Computational notes on an antibody against a nucleotidyltransferase-domain protein

A phenylalanine stood out at this site: a greasy aromatic ring on a helix whose neighbors were largely polar or charged, with an acidic stretch close by. The target was the polymerase beta nucleotidyltransferase domain-containing protein from Alteromonadales, and the binder was an antibody Fv. Every structure and effect below came from model predictions, and none has been tested by experiment.

Target sequence: MEMNRALKNEFDNTGLEADTIELLRLTFSKLPSVKRVVLYGSRAKGTHKLGSDIDITVELEDASQGSLATLFRIQEAIEDLDLIYKFDISLKNDIQNDTLIHHIERVGKTIYQRAPS

Starting antibody, heavy and light variable domains: VH: DVQLQESGPSLVKPSQTLSLTCSVTGDKSRSGFQSWIRKFPGNRLEYMGYVDYNGNADYNPSLKSRISITRDTSKNQYYLDLNSVTTEDTATYYCANLLKHYWGQGTLVTVSA VL: DIVLTQSPATLSVTPGNSVSLSCRASQSISDALHWYQQKSHESPRLLIKYAAIRESGIPSRFSGSGSGTDFTLSINSVETEDFGMYFCQQFWSGPFTFGGGTKLEIK

The predicted pose of the binder on its target:
Amino acid sequence: MEMNRALKNEFDNTGLEADTIELLRLTFSKLPSVKRVVLYGSRAKGTHKLGSDIDITVELEDASQGSLATLFRIQEAIEDLDLIYKFDISLKNDIQNDTLIHHIERVGKTIYQRAPS
Amino acid sequence: DVQLQESGPSLVKPSQTLSLTCSVTGDKSRSGFQSWIRKFPGNRLEYMGYVDYNGNADYNPSLKSRISITRDTSKNQYYLDLNSVTTEDTATYYCANLLKHYWGQGTLVTVSA
Amino acid sequence: DIVLTQSPATLSVTPGNSVSLSCRASQSISDALHWYQQKSHESPRLLIKYAAIRESGIPSRFSGSGSGTDFTLSINSVETEDFGMYFCQQFWSGPFTFGGGTKLEIK
Repeated sequence: MEMNRALKNEFDNTGLEADTIELLRLTFSKLPSVKRVVLYGSRAKGTHKLGSDIDITVELEDASQGSLATLFRIQEAIEDLDLIYKFDISLKNDIQNDTLIHHIERVGKTIYQRAPS
Repeated sequence: DVQLQESGPSLVKPSQTLSLTCSVTGDKSRSGFQSWIRKFPGNRLEYMGYVDYNGNADYNPSLKSRISITRDTSKNQYYLDLNSVTTEDTATYYCANLLKHYWGQGTLVTVSA
Repeated sequence: DIVLTQSPATLSVTPGNSVSLSCRASQSISDALHWYQQKSHESPRLLIKYAAIRESGIPSRFSGSGSGTDFTLSINSVETEDFGMYFCQQFWSGPFTFGGGTKLEIK
């Protein structure tokens, strides 16, 4: 019924707690280059095992911001949270595998979406 | 506290492979982006490459044909192999984490006949 | 490769005075620049990250400024422990590169 409950229902089969999702959303909101963050892989499909990586891909507000520095800034922000999860983080524009792109489109769950300015 | 320590030979002959180990202690999280940097005589620093949390490496193109950076996550160790060394590879070699900014103490490697 | 040009190569200063060190990039790197200090027989120590953010534990007399191609490290009221080498490093794109360094020495 509340926003936190809605997040819990959408991510029930991912093994991610609502508090973790909210913390991630707050973190990405402080990174102006980040437009959208999508969970994919086994956690998005609900087929994960205990200890499975968290596979996320990041869409940037401006694709020209897709530098190693931008990726490292995102990685550092996640590492600073000191979570128990292992994150596999990529920039969406760097993904060239069509099978992976289609998988993300089919099963991806949006963790974070920046509101239009 | 996180500590990084380089180990390996201090003397390597030309044409041989330089092999170094970086041992990481005090970091209980899965870490990626462990890197190798070297400092030549005359204080010039050169970034050599890194390995990410999936074990994929990215190398300085100037070294691409000779360098390998790998890891053993069960030992929390990172390895540098530099093939076909010459006297121009004489340097102090550092391992460092690109995200957490921890550096090892460095190890001097001399390449000499 | 992105070239970082540091100037001056050597800077002689009396303790208590203030100095500024320059790093210029051959192309825009936004704020993707770190400043390191390295004293004799020590590992490099990160001072400033992302051009202007002081690393935890670094004295407030160190500050960084700039973006794009021109970057400055400022040290107010230099102390004797500050003498040594200073390097800038870009991480905008691979391969990452370092400047040639500035040696800060006692006048």

Residues are numbered sequentially along each chain as shown, not by an antibody scheme. The phenylalanine was target Phe72. In the starting model, heavy Phe33, Tyr50, Leu98 and Leu99 and light Phe96 all lay against it. Around them, heavy Lys100 paired with target Glu79, light Lys49 with Glu76, and light Asp31 with Arg73. Each candidate was compared with the current lead, at first this starting antibody.

The first candidate carried heavy Phe33→His in CDR-H1, Tyr53→Arg in CDR-H2 and Leu99→Phe in CDR-H3. The predicted effect was negative, and the current lead stayed. Phe33 and Leu99 had both rested on target Phe72 and Gln75, while Tyr53 had only grazed Gln75 and Phe87. The model placed none of the three new side chains reliably, so contacts cannot explain the result.

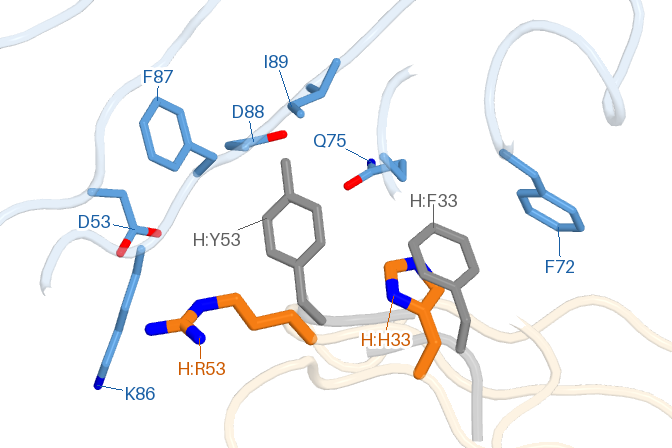
Heavy Tyr53→Arg and Phe33→His laid onto the earlier design's pose, old side chains gray and new ones orange, with target residues including Phe72, Gln75 and Asp88 in blue. These views use one predicted model apiece and draw its polar contacts as dashes; the text goes by what most predictions agree on, which may be fewer bonds.

The next candidate combined heavy Ser31→Asn in CDR-H1 with Asp52→Lys in CDR-H2. The predicted effect was strongly positive, and it became the current lead. Neither old side chain had held a steady target contact. Lys52 now formed a salt bridge with target Asp88 and a hydrogen bond to the backbone of Ile89, and Asn31 bonded to the backbone of Phe87. Replacing a negative charge with a positive one near Asp88 probably helped, though the two mutations were not separated.

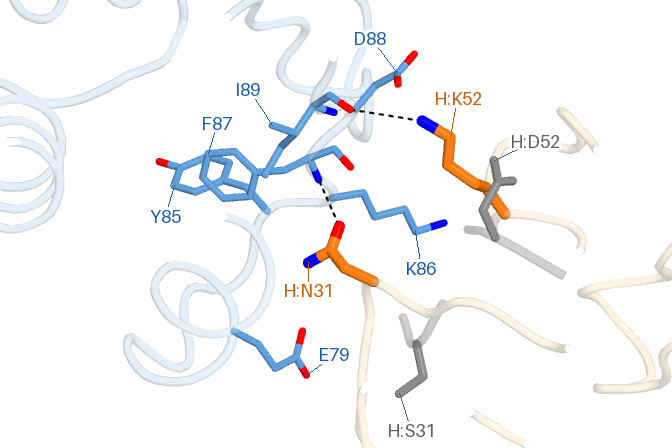
Heavy Ser31→Asn and Asp52→Lys beside target Phe87, Asp88 and Ile89.

Three mutations followed: heavy Ser29→Arg in CDR-H1, with light Ser93→Asn and Phe96→Met in CDR-L3. The predicted effect was positive, and the current lead now included them. Ser29 had hydrogen-bonded to target Glu79; Arg29 instead formed a salt bridge with Asp82, a match of opposite charges that may have contributed. Met96 kept the old contacts with Leu68 and Phe72, and Asn93, like Ser93, made only slight ones. The contacts of heavy Asn31 and Lys52 described above were missing from this model, a reminder that poses shifted between candidates.

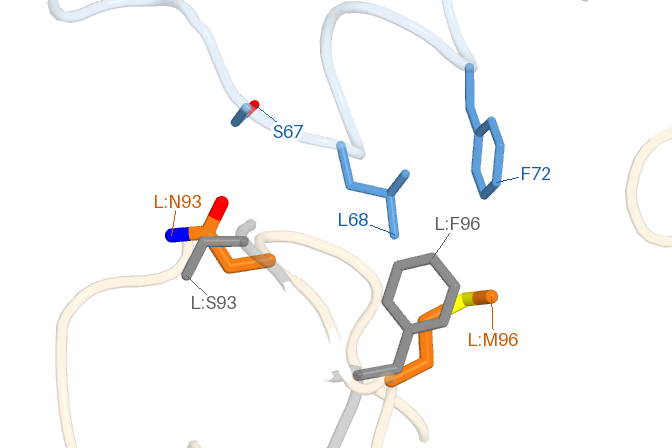
Light Phe96→Met and Ser93→Asn near target Ser67, Leu68 and Phe72.

Heavy Lys28→Ser and Gly32→Asn in CDR-H1 were then joined by Lys100→Arg in CDR-H3. For this trio the predicted effect was again positive, and it became the current lead. Lys100 had paired with target Asp80; Arg100 paired with both Glu79 and Asp80, and keeping a positive charge at this acidic pair plausibly helped. Asn32 added hydrogen bonds to Gln75, Asp88 and the backbone of Phe87, where glycine had offered no side chain. Ser28 only brushed Lys86. No single mutation can claim the gain.

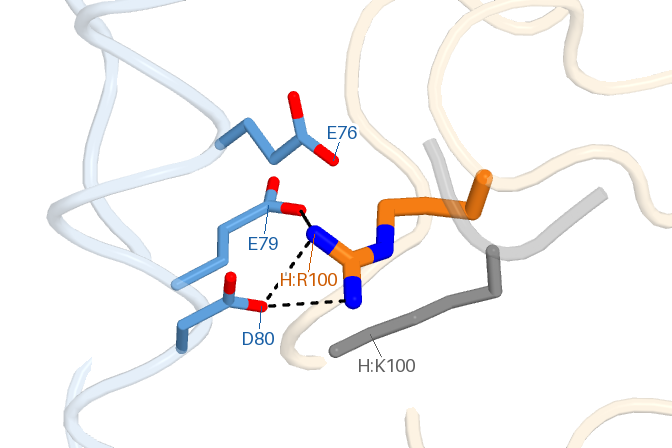
Heavy Lys100→Arg near target Glu76, Glu79 and Asp80.

Heavy Arg100→His in CDR-H3 was paired with light Asp31→His in CDR-L1. The predicted effect was negative, leaving the current lead unchanged. His100 kept only a hydrogen bond to target Glu79, and light His31 lost the salt bridge that Asp31 had made with Arg73. Weakened charge pairing on both chains is the likely reason, with the shares unknown.

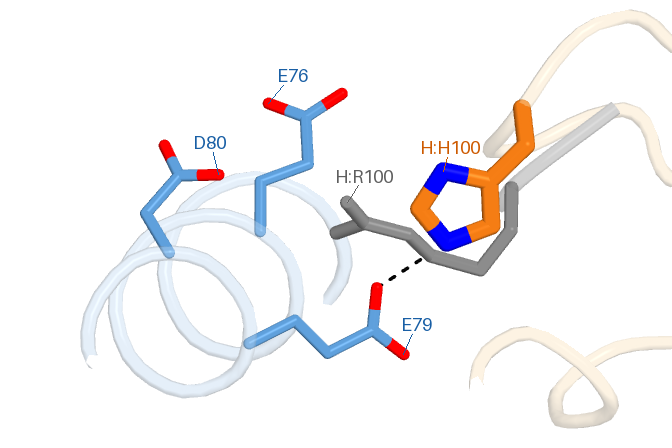
Heavy Arg100→His near target Glu76, Glu79 and Asp80.

Another candidate brought heavy Arg29→Thr and Asn32→Leu in CDR-H1 and light Ala32→Leu in CDR-L1. The predicted effect was strongly negative; the current lead stood. Arg29 had paired with target Asp82 and lain along Leu83, Ile84 and Lys86, and Asn32 had held its hydrogen bonds to Gln75, Asp88 and Phe87. Light Ala32 had only skimmed Ala69. Losing Arg29's charge may have hurt, but the new side chains had no dependable positions to confirm it.

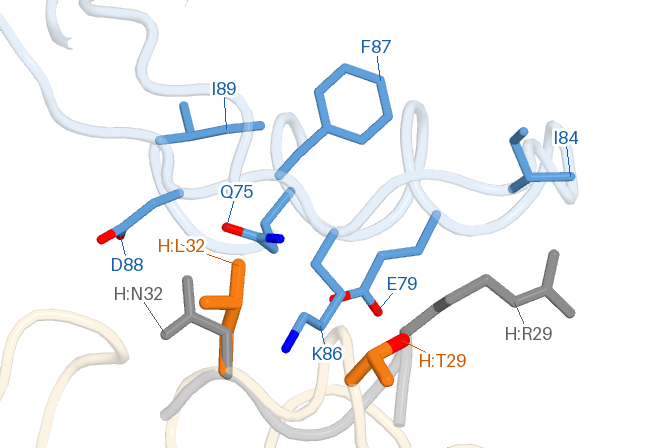
Heavy Arg29→Thr and Asn32→Leu laid onto the earlier design's pose, with target residues including Gln75, Lys86 and Asp88.

Heavy Lys52→Arg in CDR-H2 was tried with Arg100→Tyr in CDR-H3. The predicted effect was neutral, so the current lead was kept. Arg52 preserved the salt bridge with target Asp88 and the bond to the backbone of Ile89. Tyr100 gave up two salt bridges but rested on Glu79 and hydrogen-bonded to Asp80, which may have made up for the lost charge.

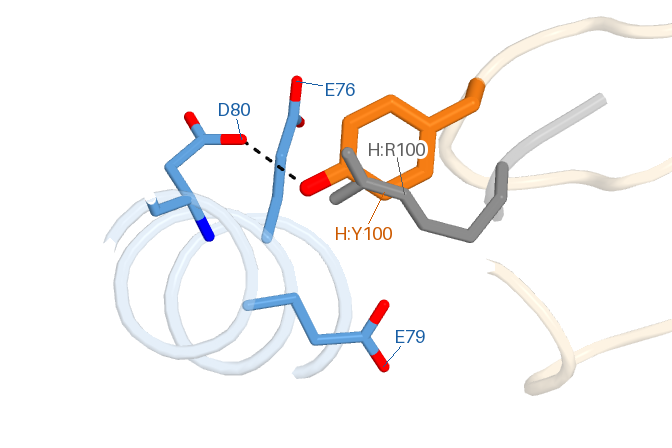
Heavy Arg100→Tyr near target Glu76, Glu79 and Asp80.

Heavy Phe33→His returned, this time with Leu98→Tyr in CDR-H3. Once more the predicted effect was negative, and the current lead held. Phe33 had lain against target Leu71, Phe72 and Gln75; His33 made only faint contact with Gln75 and Glu79. Tyr98 did gain contact with Phe72, and Arg29 lost its salt bridge with Asp82. Histidine's greater polarity probably suited the greasy patch poorly, although Tyr98 may share the blame.

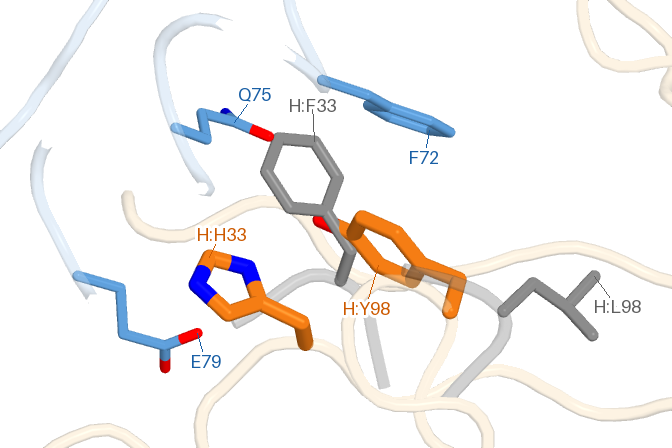
Heavy Phe33→His and Leu98→Tyr, with the old binder laid onto the new pose, near target Phe72, Gln75 and Glu79.

Three heavy-chain mutations enlarged the side chains near Phe72: Phe33→Tyr, Tyr50→Trp and Leu99→Trp, one in each CDR. The predicted effect was strongly negative, with no change to the current lead. Tyr33 still touched target Phe72 and Gln75, Trp50 gained Leu68 and Phe72, and Trp99 reached Gln75, Glu76 and Glu79 but no longer Phe72. Arg29 lost contacts with Asp82 and Leu83. The added bulk may have strained the fit, but the contacts do not show which mutation mattered.

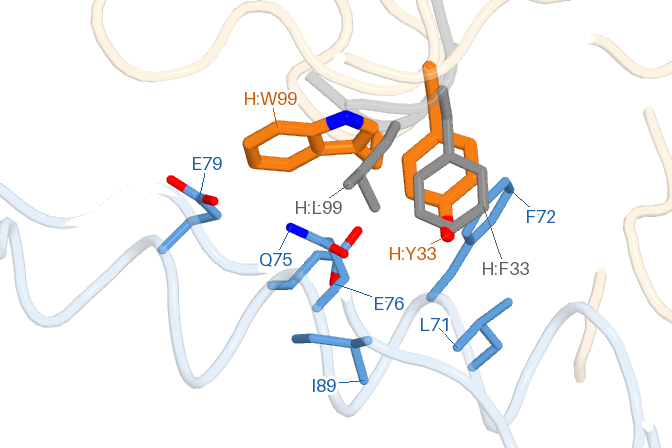
Heavy Leu99→Trp and Phe33→Tyr near target residues including Leu71, Phe72, Gln75 and Glu76.

A candidate spanning both chains held heavy Lys52→Ile in CDR-H2, light Lys49→Arg in the framework and light Tyr50→Ser in CDR-L2. The predicted effect was neutral, and the current lead remained. Ile52 and light Arg49 lost their predecessors' salt bridges with target Asp88 and Glu76. Light Ser50 swapped contacts with Arg73 and Glu76 for one hydrogen bond to Arg73. Elsewhere, heavy Arg30 paired with Asp80 and heavy Tyr50 lay on Phe72; these gains may have offset the losses.

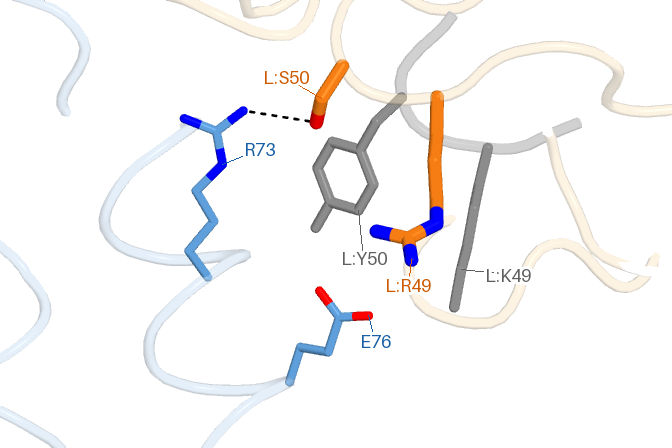
Light Tyr50→Ser and Lys49→Arg near target Arg73 and Glu76.

Heavy Lys52→Arg and Arg100→Tyr came back with Leu99→Tyr added in CDR-H3. Now the predicted effect was negative, and the current lead was retained. Without Tyr99, the same pair had been neutral, so the comparison points to that mutation. Yet Tyr99 touched target Phe72, Gln75, Glu76 and Glu79 and added hydrogen bonds to Glu79 and the backbone of Glu76. The contacts do not explain the drop; tyrosine's larger size is one possibility.

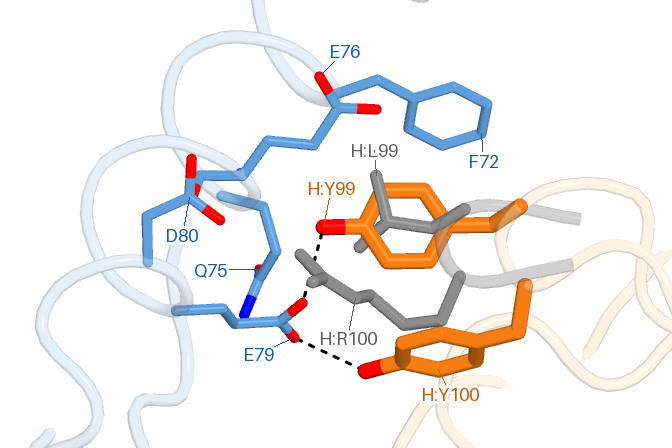
Heavy Leu99→Tyr and Arg100→Tyr near target Phe72, Gln75, Glu76, Glu79 and Asp80.

Heavy Asn32→Ser in CDR-H1 and Leu99→Ile in CDR-H3 made up the following candidate. The predicted effect was neutral; the current lead did not move. Ser32 lost Asn32's hydrogen bonds and merely skimmed target Gln75 and Glu79. Ile99 still covered Phe72 and Gln75 and also reached Glu76 and Glu79, as might be expected from a greasy side chain of leucine's size.

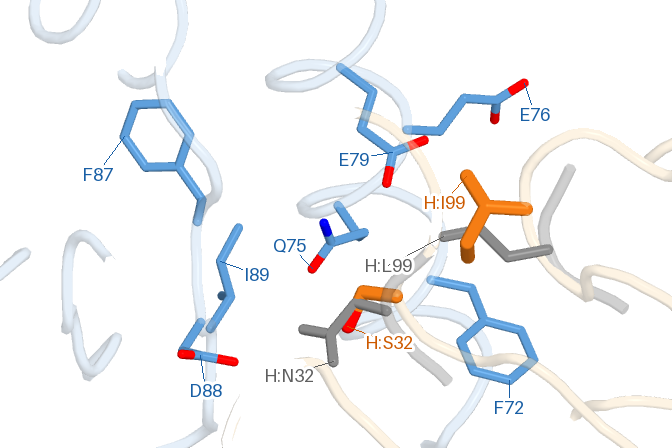
Heavy Leu99→Ile and Asn32→Ser near target residues including Phe72, Gln75, Phe87 and Asp88.

Heavy Leu99→Ser in CDR-H3 was tested with light Lys49→Arg in the framework. The predicted effect was negative, and the current lead was not replaced. Ser99 only grazed target Glu76, abandoning Phe72 and Gln75, and light Arg49 lost the salt bridge with Glu76. Serine is probably too small and polar to cover Phe72. Light Arg49 had already appeared in a neutral candidate, which shifts suspicion to Ser99 without proving it.

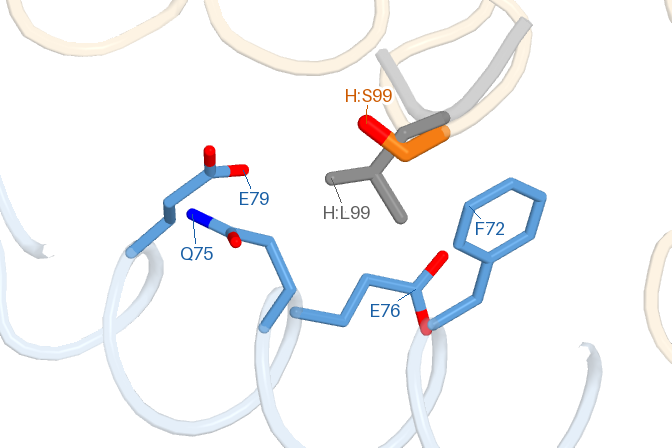
Heavy Leu99→Ser near target Phe72, Gln75, Glu76 and Glu79.

Heavy Tyr53→Arg in CDR-H2 reappeared, now beside light Trp92→Val in CDR-L3. The predicted effect was neutral, and the current lead stayed in place. Tyr53 had lain across target Asp53, Lys86, Phe87 and Asp88. Arg53 formed salt bridges with both aspartates, but heavy Lys52 lost its own with Asp88, so one positive charge may simply have replaced another. Light Val92 gave up contact with Ser67 while keeping its backbone bond to Leu68.

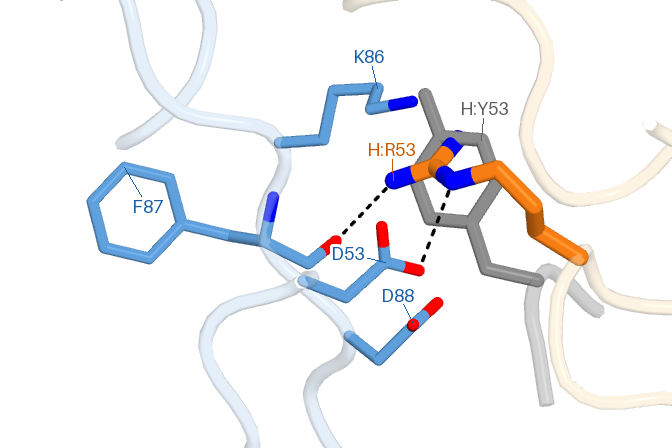
Heavy Tyr53→Arg near target Asp53, Lys86, Phe87 and Asp88.

Heavy Arg29→Ile in CDR-H1 was combined with Lys52→Leu in CDR-H2. The predicted effect was negative, and the current lead survived. Neither new side chain kept a steady target contact, ending the salt bridges with target Asp82 and Asp88. Uncharged, greasy side chains cannot replace that pairing. Since Ile52 had sat in a neutral candidate, Ile29 is the stronger suspect, though not an isolated one.

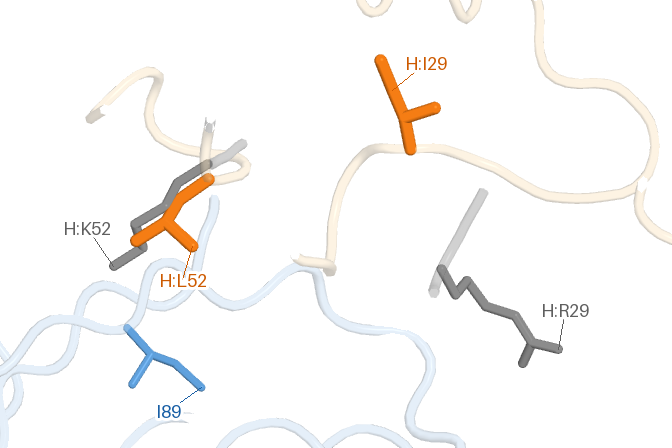
Heavy Arg29→Ile and Lys52→Leu, with the old binder laid onto the new pose, near target Ile89.

Heavy Ser28→Leu and Phe33→Val in CDR-H1 were joined by light Asp31→Ile in CDR-L1. The predicted effect was negative, so the current lead was unchanged. Leu28 brushed target Lys86 just as Ser28 had. Val33 barely reached Gln75 and lost Leu71 and Phe72, while light Ile31 lost the salt bridge with Arg73. Valine's smaller size probably left the patch around Phe72 less covered, but the light-chain loss may also count.

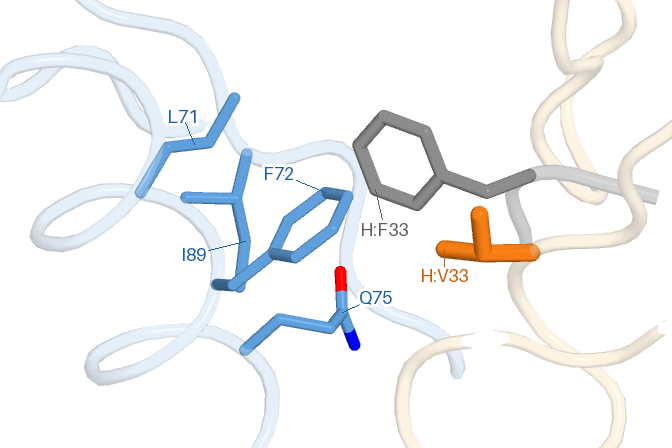
Heavy Phe33→Val near target Leu71, Phe72, Gln75 and Ile89.

The overall best was the candidate that had brought in heavy Ser28, Asn32 and Arg100, on top of heavy Arg29, Asn31 and Lys52 and light Asn93 and Met96. Against the starting antibody, its predicted effect was strongly positive.

Final antibody, heavy and light variable domains: VH: DVQLQESGPSLVKPSQTLSLTCSVTGDSRRNNFQSWIRKFPGNRLEYMGYVKYNGNADYNPSLKSRISITRDTSKNQYYLDLNSVTTEDTATYYCANLLRHYWGQGTLVTVSA VL: DIVLTQSPATLSVTPGNSVSLSCRASQSISDALHWYQQKSHESPRLLIKYAAIRESGIPSRFSGSGSGTDFTLSINSVETEDFGMYFCQQFWNGPMTFGGGTKLEIK

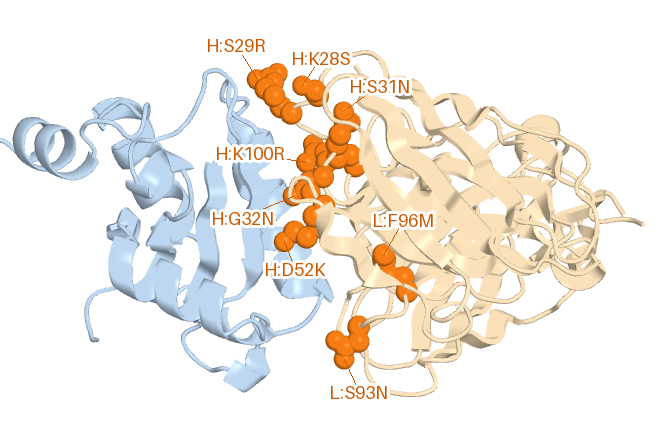
The whole final complex, target pale blue and binder pale orange, with side chains that differ from the start as orange spheres.

For this target, the predictions favored a greasy center ringed by well-placed charge. Heavy 33 did best as phenylalanine: histidine, valine and tyrosine appeared only in losing candidates, always with other mutations. Heavy 99 favored a mid-sized greasy side chain. Leucine served, isoleucine was tolerated, tyrosine hurt in the clearest comparison, and phenylalanine, tryptophan and serine all fell in losing groups.

Around that center, the acidic residues called for positive charge. Arginine at heavy 29 suited Asp82, and both groups that removed it lost. At heavy 52, lysine or arginine could pair with Asp88; isoleucine was tolerated once, so avoiding the original aspartate may matter as much as the salt bridge. At heavy 100, arginine suited Glu79 and Asp80, tyrosine was an acceptable stand-in, and histidine came with a loss. Light 31 called for the opposite charge, an aspartate facing Arg73. Heavy 32 favored a small polar residue, asparagine or serine, over leucine. What to avoid, by these predictions, is extra bulk or polarity against Phe72, and the loss of charge partners at its rim.